# Designing a minibinder against Legionella YedW

The target is the putative transcriptional regulatory protein YedW from Legionella.

Target sequence: MNKKYILLIEDNESIRKSLVWALEEESYPIITASNGKLALNLLEKEPLPSLIILDLMMPEMDGWTFRDQQKRNARTREIPTIITSARNRLDEILHHFPNELLLPKPFDMNHLLAIIEQKISFN

Starting binder sequence: MSEEEERRREEREEYEEELEELQEEIEEALEELKKSPGPEKTRKLLKKLLYLYVQFLQVKEALEEIQ

All structures here are computed rather than measured, as is every verdict on whether a swap strengthens, weakens or maintains binding.

## 1. P39G/V54I/A62M

With P39G/V54I/A62M, predicted affinity rises, and this variant becomes the current lead. On binder helix 2, A62 has no lasting contact, whereas the longer methionine reaches target M57, A86 and K105. I54, on the same helix, keeps valine's partners, target S18, L19 and M109, while loop position 39 stays out of the interface. Added nonpolar packing probably explains the gain, though no single swap can be credited.

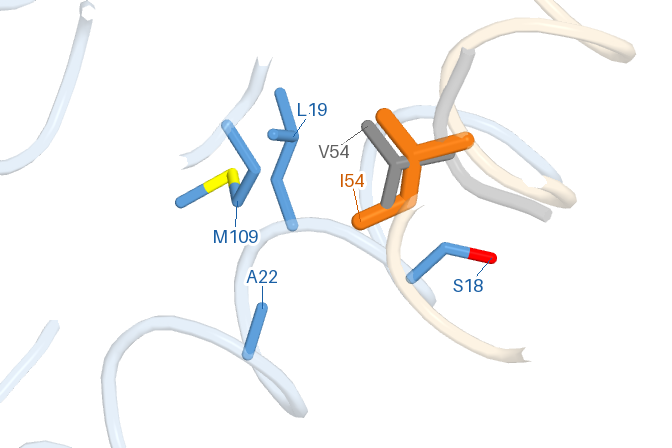
V54I beside target S18, L19, A22 and M109, with the old side chain gray, the new one orange and target residues blue. In every panel, a dashed line is a polar contact in that particular model; only those that persist from model to model count as bonds in the text.

## 2. K47M/I54R/L57R/E65D

Computed binding goes down sharply with K47M/I54R/L57R/E65D, all on helix 2. The variant cannot be placed reliably on the target, so we reason from the current lead. There, binder K47 forms a salt bridge with target E26, E65 touches target M57, and I54 and L57 cover a patch including target I15 and L19. Two long, charged arginines probably suit that partly greasy surface poorly.

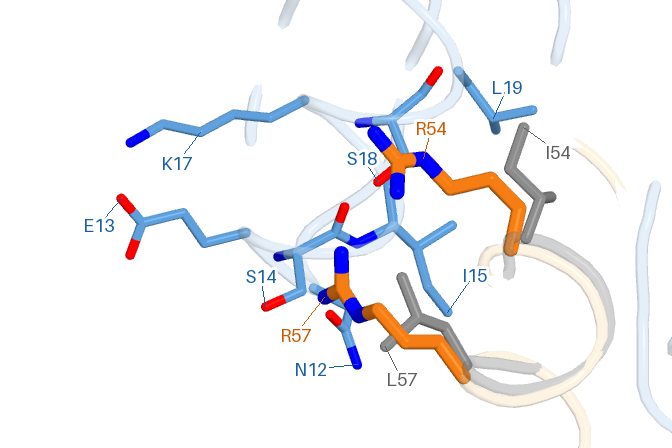
I54R/L57R, laid onto the earlier design's pose, near target S14, I15, S18 and L19.

## 3. Y15L/E18S/L50I/Y51M

The modelled interface deteriorates with Y15L/E18S/L50I/Y51M. Binder helix 1 holds target R87 through the ring of Y15 and a salt bridge from E18, and both shorter replacements let go. On helix 2, I50 keeps target W21 but loses A22, while M51 keeps target M109 and N110 but loses L113. The cost may be spread over all these losses.

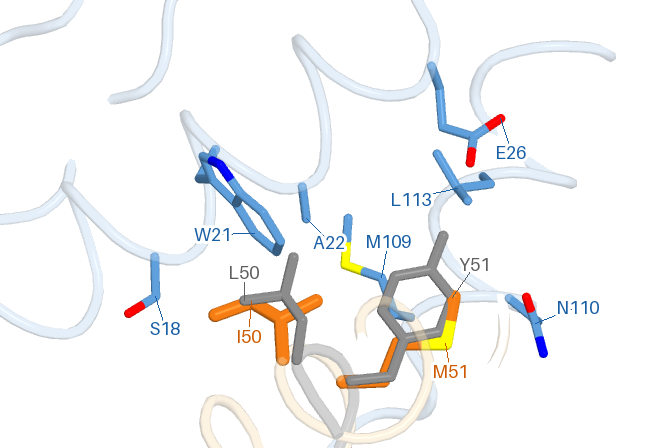
Y51M/L50I with target W21, A22, M109, N110 and L113.

## 4. Y15F/Y51R/Q55F/E65H

Y15F/Y51R/Q55F/E65H makes predicted affinity fall steeply. Binder F15 misses target R87, R51 no longer reaches target L113, and position 55 on helix 2 moves from target D108 to P106. H65 still touches target M57, but the unchanged binder M62 loses target M57 and A86. New contacts from binder L30 and K34 to target W21 suggest that the whole binder has shifted.

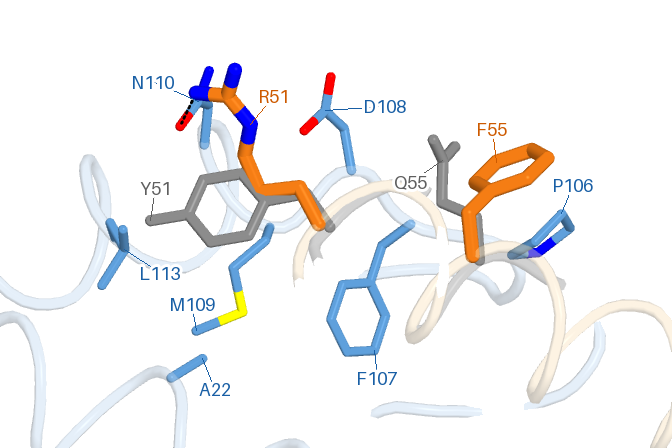
Y51R/Q55F with target P106, D108, M109, N110 and L113.

## 5. Y51K/Q58E/M62E

After Y51K/Q58E/M62E, computed binding goes far down, and no trustworthy pose emerges. In the current lead, Q58 on helix 2 lies against target P106 and F107 and hydrogen-bonds to the F107 backbone, while binder Y51 and M62 cover largely nonpolar patches on either side. All three positions become charged, and stripping water from those charges is a likely penalty.

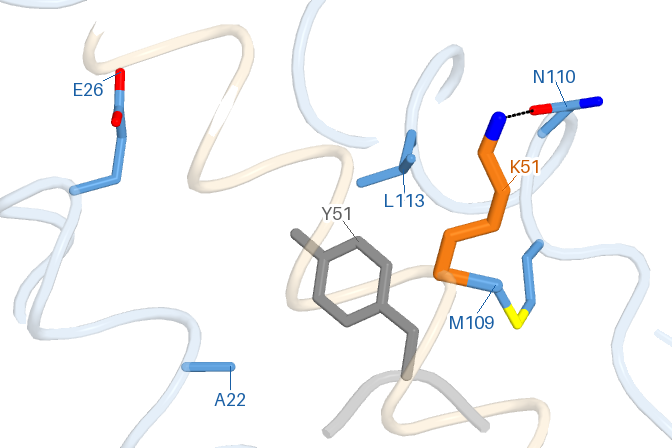
Y51K with target A22, E26, M109, N110 and L113.

## 6. L50I/Y51I/L57M

L50I/Y51I/L57M brings a large fall in predicted affinity. Binder M57 keeps leucine's partners, target S14 and I15, and I50 trades target A22 for S18 while staying on W21. The clearest loss is at binder position 51, where isoleucine retains target M109 but not N110 or L113. Hydrophobicity alone seems insufficient, as a short, branched side chain cannot span what a tyrosine ring does.

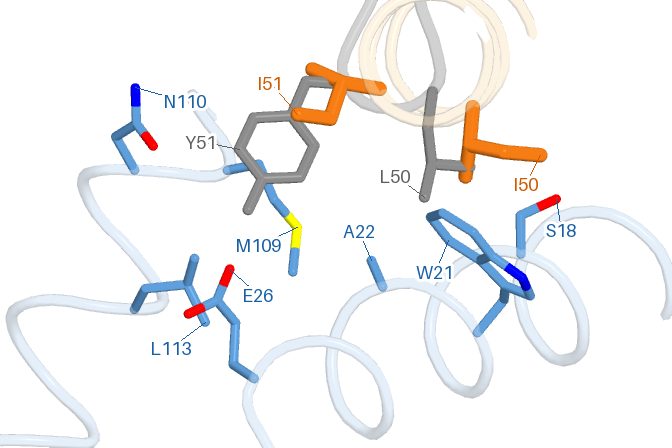
Y51I/L50I with target S18, W21, A22, M109, N110 and L113.

## 7. E11L/I54V/Q58K

Under E11L/I54V/Q58K the modelled interface deteriorates severely, leaving the binder's placement uncertain. Leucine cannot make the hydrogen bond that E11, on binder helix 1, forms with target N88. Valine at 54 packs normally in the starting design, so it is unlikely to be the whole cause. Binder K58 is a stronger suspect, since it would put a positive charge near target K105.

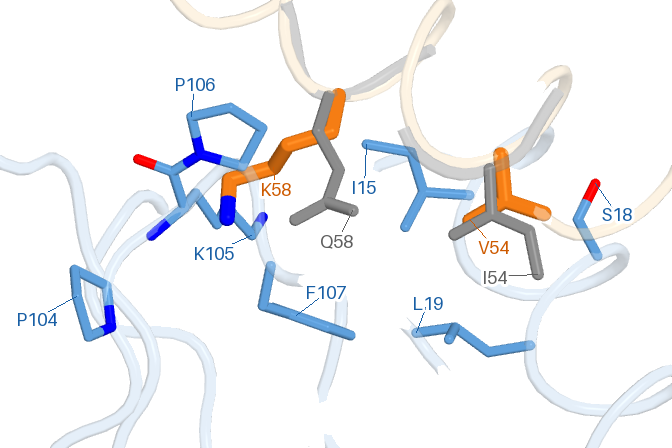
Q58K/I54V, laid onto the earlier design's pose, near target L19, K105, P106 and F107.

## 8. E25Q/Y51H/Q58T

Predicted affinity falls with E25Q/Y51H/Q58T. Binder position 25, on helix 1, makes no stable contact in either form. The smaller ring of H51 keeps only target M109, and T58 touches target K105 and P106 but gives up F107, including the backbone hydrogen bond. Both helix 2 replacements appear too short for their sites.

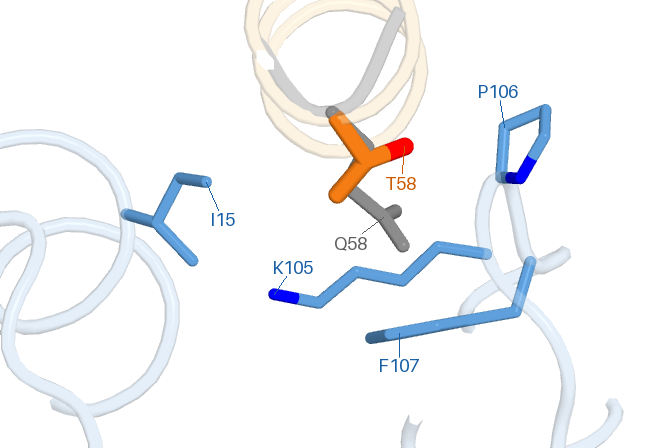
Q58T with target I15, K105, P106 and F107.

## 9. Y15D/L50Y/Y51K/Q55W

For Y15D/L50Y/Y51K/Q55W, computed binding goes down heavily. Binder D15 loses target R87, Y50 keeps only target W21, and W55 sits on target P106 instead of D108. K51 gains a hydrogen bond to target N110 but loses L113. The damage also spreads: binder I54 leaves target L19 and M109, and binder K47 parts from target E26. The bulky newcomers may be displacing helix 2.

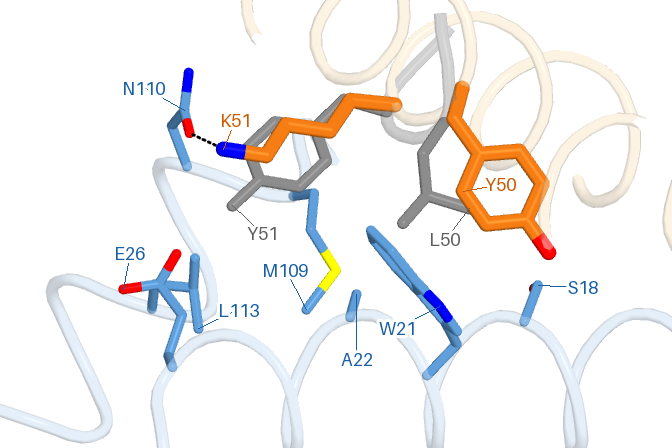
Y51K/L50Y with target W21, A22, E26, M109, N110 and L113.

## 10. K47R/I54K/E61L/E65N

With K47R/I54K/E61L/E65N, predicted affinity falls a long way, and the complex has no dependable geometry. In the current lead, E61 on helix 2 lies near the target's acidic E10, D11 and D55, but also forms a salt bridge with target K105. Leucine removes the possible repulsion and the bridge together. Meanwhile, binder K54 would bring a charge against target L19 and M109, which could itself explain the result.

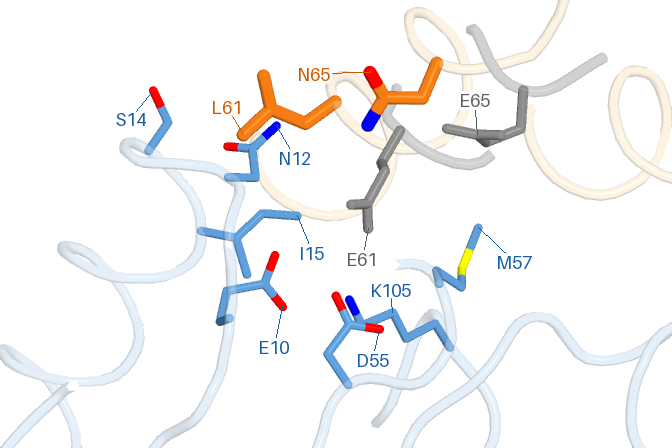
E61L/E65N with target E10, I15, D55, M57 and K105.

## 11. Y15F/Y51E/M62K/E65Q

The modelled interface deteriorates greatly with Y15F/Y51E/M62K/E65Q. Without a reliable pose, the new contacts are unknown. The swaps at binder 15 and 65 are chemically milder, so suspicion falls on the new charges. E51 would sit on the patch around target M109, near acidic E26, and binder K62 would face target K105.

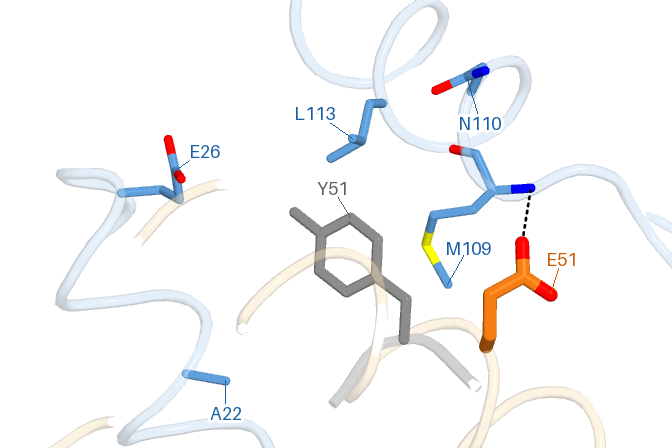
Y51E with target E26, M109, N110 and L113.

## 12. L50W/Q55A/M62I

L50W/Q55A/M62I leaves computed binding about the same, and the current lead stays. Binder I62 keeps methionine's partners, target M57, A86 and K105. W50 still covers target W21 and A22 and adds packing and a backbone hydrogen bond at S18, whereas A55 leaves target D108 and only grazes P106 and F107. Either each swap is tolerated, or gains offset losses.

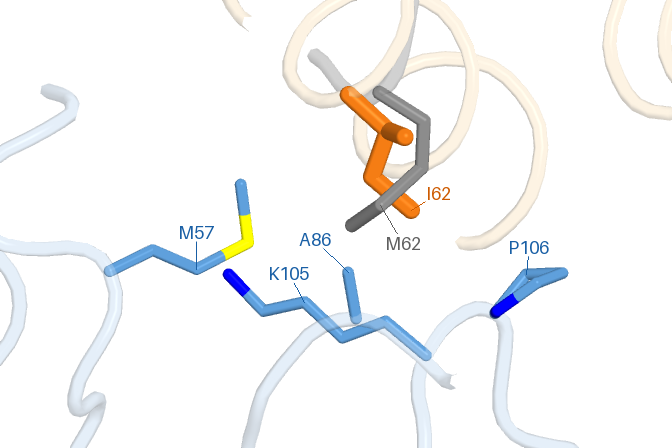
M62I with target M57, A86, K105 and P106.

## 13. Y51I/L57V/Q58M/E61R

Predicted affinity falls sharply with Y51I/L57V/Q58M/E61R. Some contacts look attractive: binder R61 forms salt bridges with target E10 and D11, M58 adds target I15 and K105, and V57 keeps target S14 and I15. However, R61 now meets target K105 as a like charge, I51 loses target N110 and L113, and binder I54 slips off target M109. These costs apparently outweigh the new salt bridges.

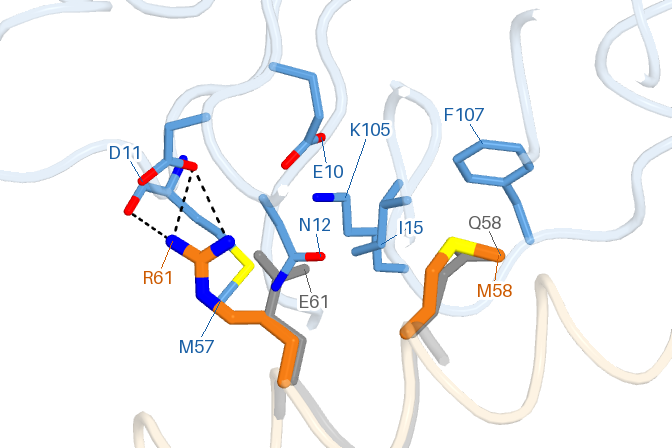
E61R/Q58M with target E10, D11, I15, M57, K105 and F107.

## 14. E11D/Y15F/Q58M/K60E

Computed binding goes up with E11D/Y15F/Q58M/K60E, and all four swaps pass into the current lead. Binder M58 gives up glutamine's hydrogen bond but extends its packing from target P106 and F107 to I15, L19 and K105, a mostly nonpolar site that should suit a flexible methionine. On helix 1, binder D11 keeps the hydrogen bond to target N88, F15 touches target R87 and N88, and E14 gains a salt bridge to R87. Position 60 on helix 2 has no persistent contact before or after.

The credit cannot be divided among the swaps. Note that Q58M and Y15F also occur in earlier variants that fare badly, so their companions evidently matter.

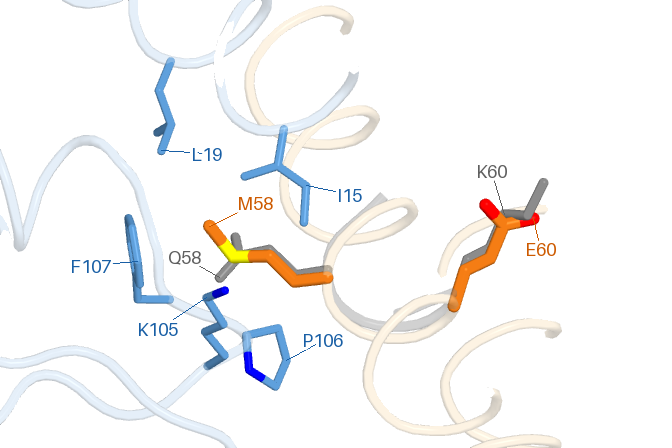
Q58M/K60E with target I15, L19, K105, P106 and F107.

## 15. E18F/Y53F/Q55N/E61A

With E18F/Y53F/Q55N/E61A, the modelled interface deteriorates. Binder F18 rests on target R87 and P106, but the salt bridges from binder 14 and 18 to R87 are gone. A61 loses the bridge to target K105 and only brushes its surroundings. On helix 2, position 53 remains marginal, and N55 gains a hydrogen bond to the target F107 backbone. The lost charge pairs are a plausible cause.

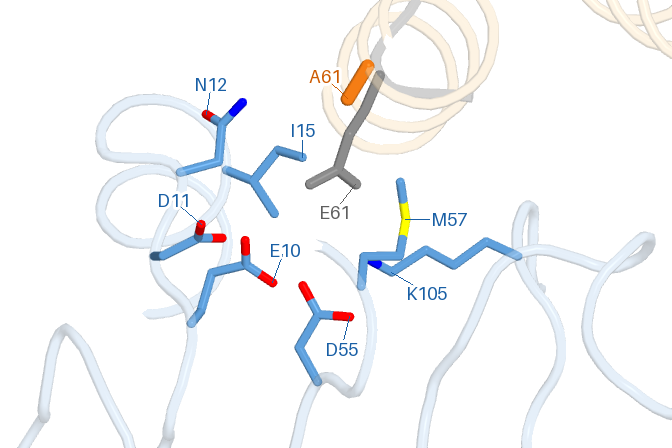
E61A with target E10, D11, I15, D55, M57 and K105.

## 16. L22Y/Q55L/M58Q

Predicted affinity holds roughly steady with L22Y/Q55L/M58Q, so the current lead is kept. Y22 on binder helix 1 just skims target P106, and L55 keeps target P106 and F107. Restoring binder Q58 recovers the backbone hydrogen bond to target F107 at the expense of packing on I15 and L19. Glutamine and methionine may therefore be comparable here, which cautions against crediting variant 14 to M58 alone.

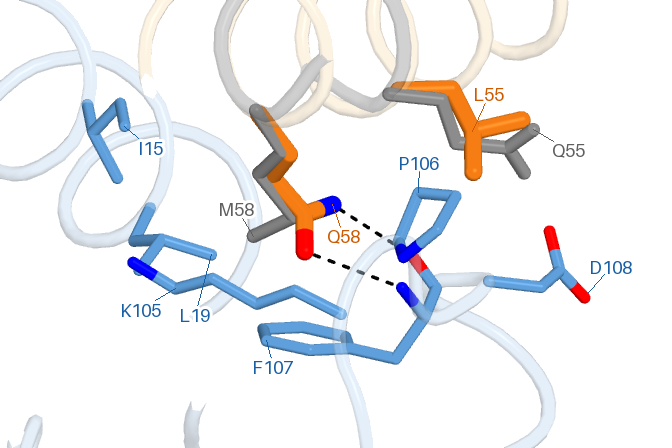
M58Q/Q55L with target I15, L19, K105, P106 and F107.

## 17. P37R/Y51R/Q55K/E61S

P37R/Y51R/Q55K/E61S sends computed binding down. Binder loop position 37 stays clear of the target, and K55 gains a salt bridge to target D108. Against this, R51 loses target N110, the small S61 loses the bridge to target K105 and most of its packing, and binder M58 leaves target I15. The new charge pair seems unable to repay these losses.

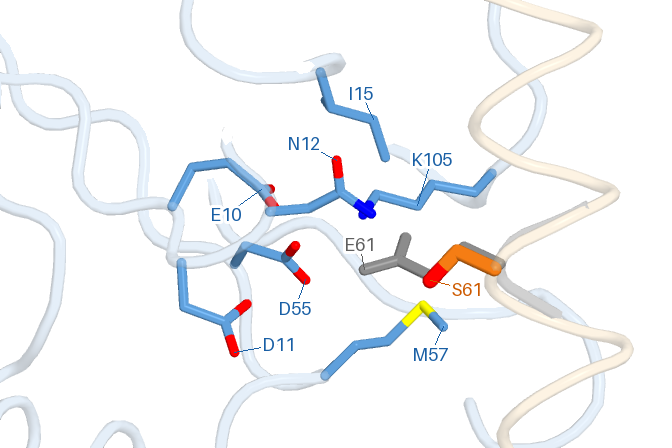
E61S with target E10, D11, I15, D55, M57 and K105.

## The resulting design

The best design is variant 14, which carries E11D/Y15F/P39G/V54I/Q58M/K60E/A62M relative to the start. Its predicted affinity is higher than the starting binder's, and its interface is modelled with confidence.

Final binder sequence: MSEEEERRREDREEFEEELEELQEEIEEALEELKKSPGGEKTRKLLKKLLYLYIQFLMVEEMLEEIQ

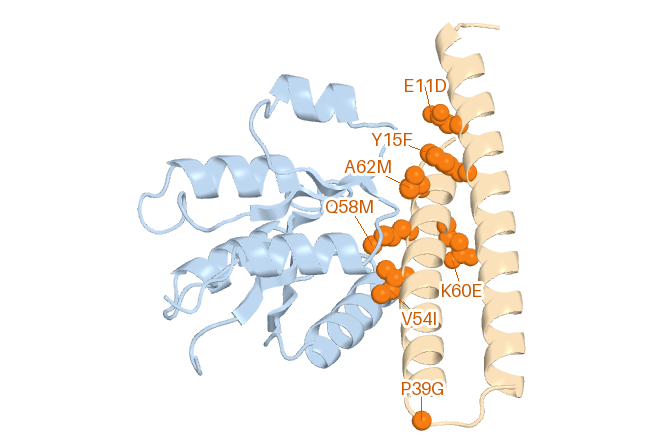
The whole final complex, with the target pale blue, the binder pale orange and side chains that differ from the start as orange spheres.

## What this target wants from a binder

Every variant combines several swaps, so preferences at single positions are inferences. The predictions favor a largely nonpolar face on binder helix 2: L50 on target W21 and A22, Y51 on target M109 and N110, I54 on target L19 and M109, and L57 on target S14 and I15. Binder 58 accepts methionine or glutamine beside target P106 and F107, and binder 62 accepts methionine or isoleucine against target M57, A86 and K105. Tryptophan at binder 50 and alanine or leucine at 55 also appear tolerable.

Around this face, the predictions favor keeping the charge pairs: binder K47 with target E26, binder E14 and E18 with target R87, and binder E61 with target K105, despite the acids nearby. An aromatic ring at binder 15 and a hydrogen-bonding acid at 11 complete the hold on target R87 and N88.

The predictions disfavor charges at binder 51, 54, 57, 58 and 62, and large aromatic rings at 55. Every variant that replaces binder Y51 or E61 has lower predicted affinity, even when it gains a salt bridge.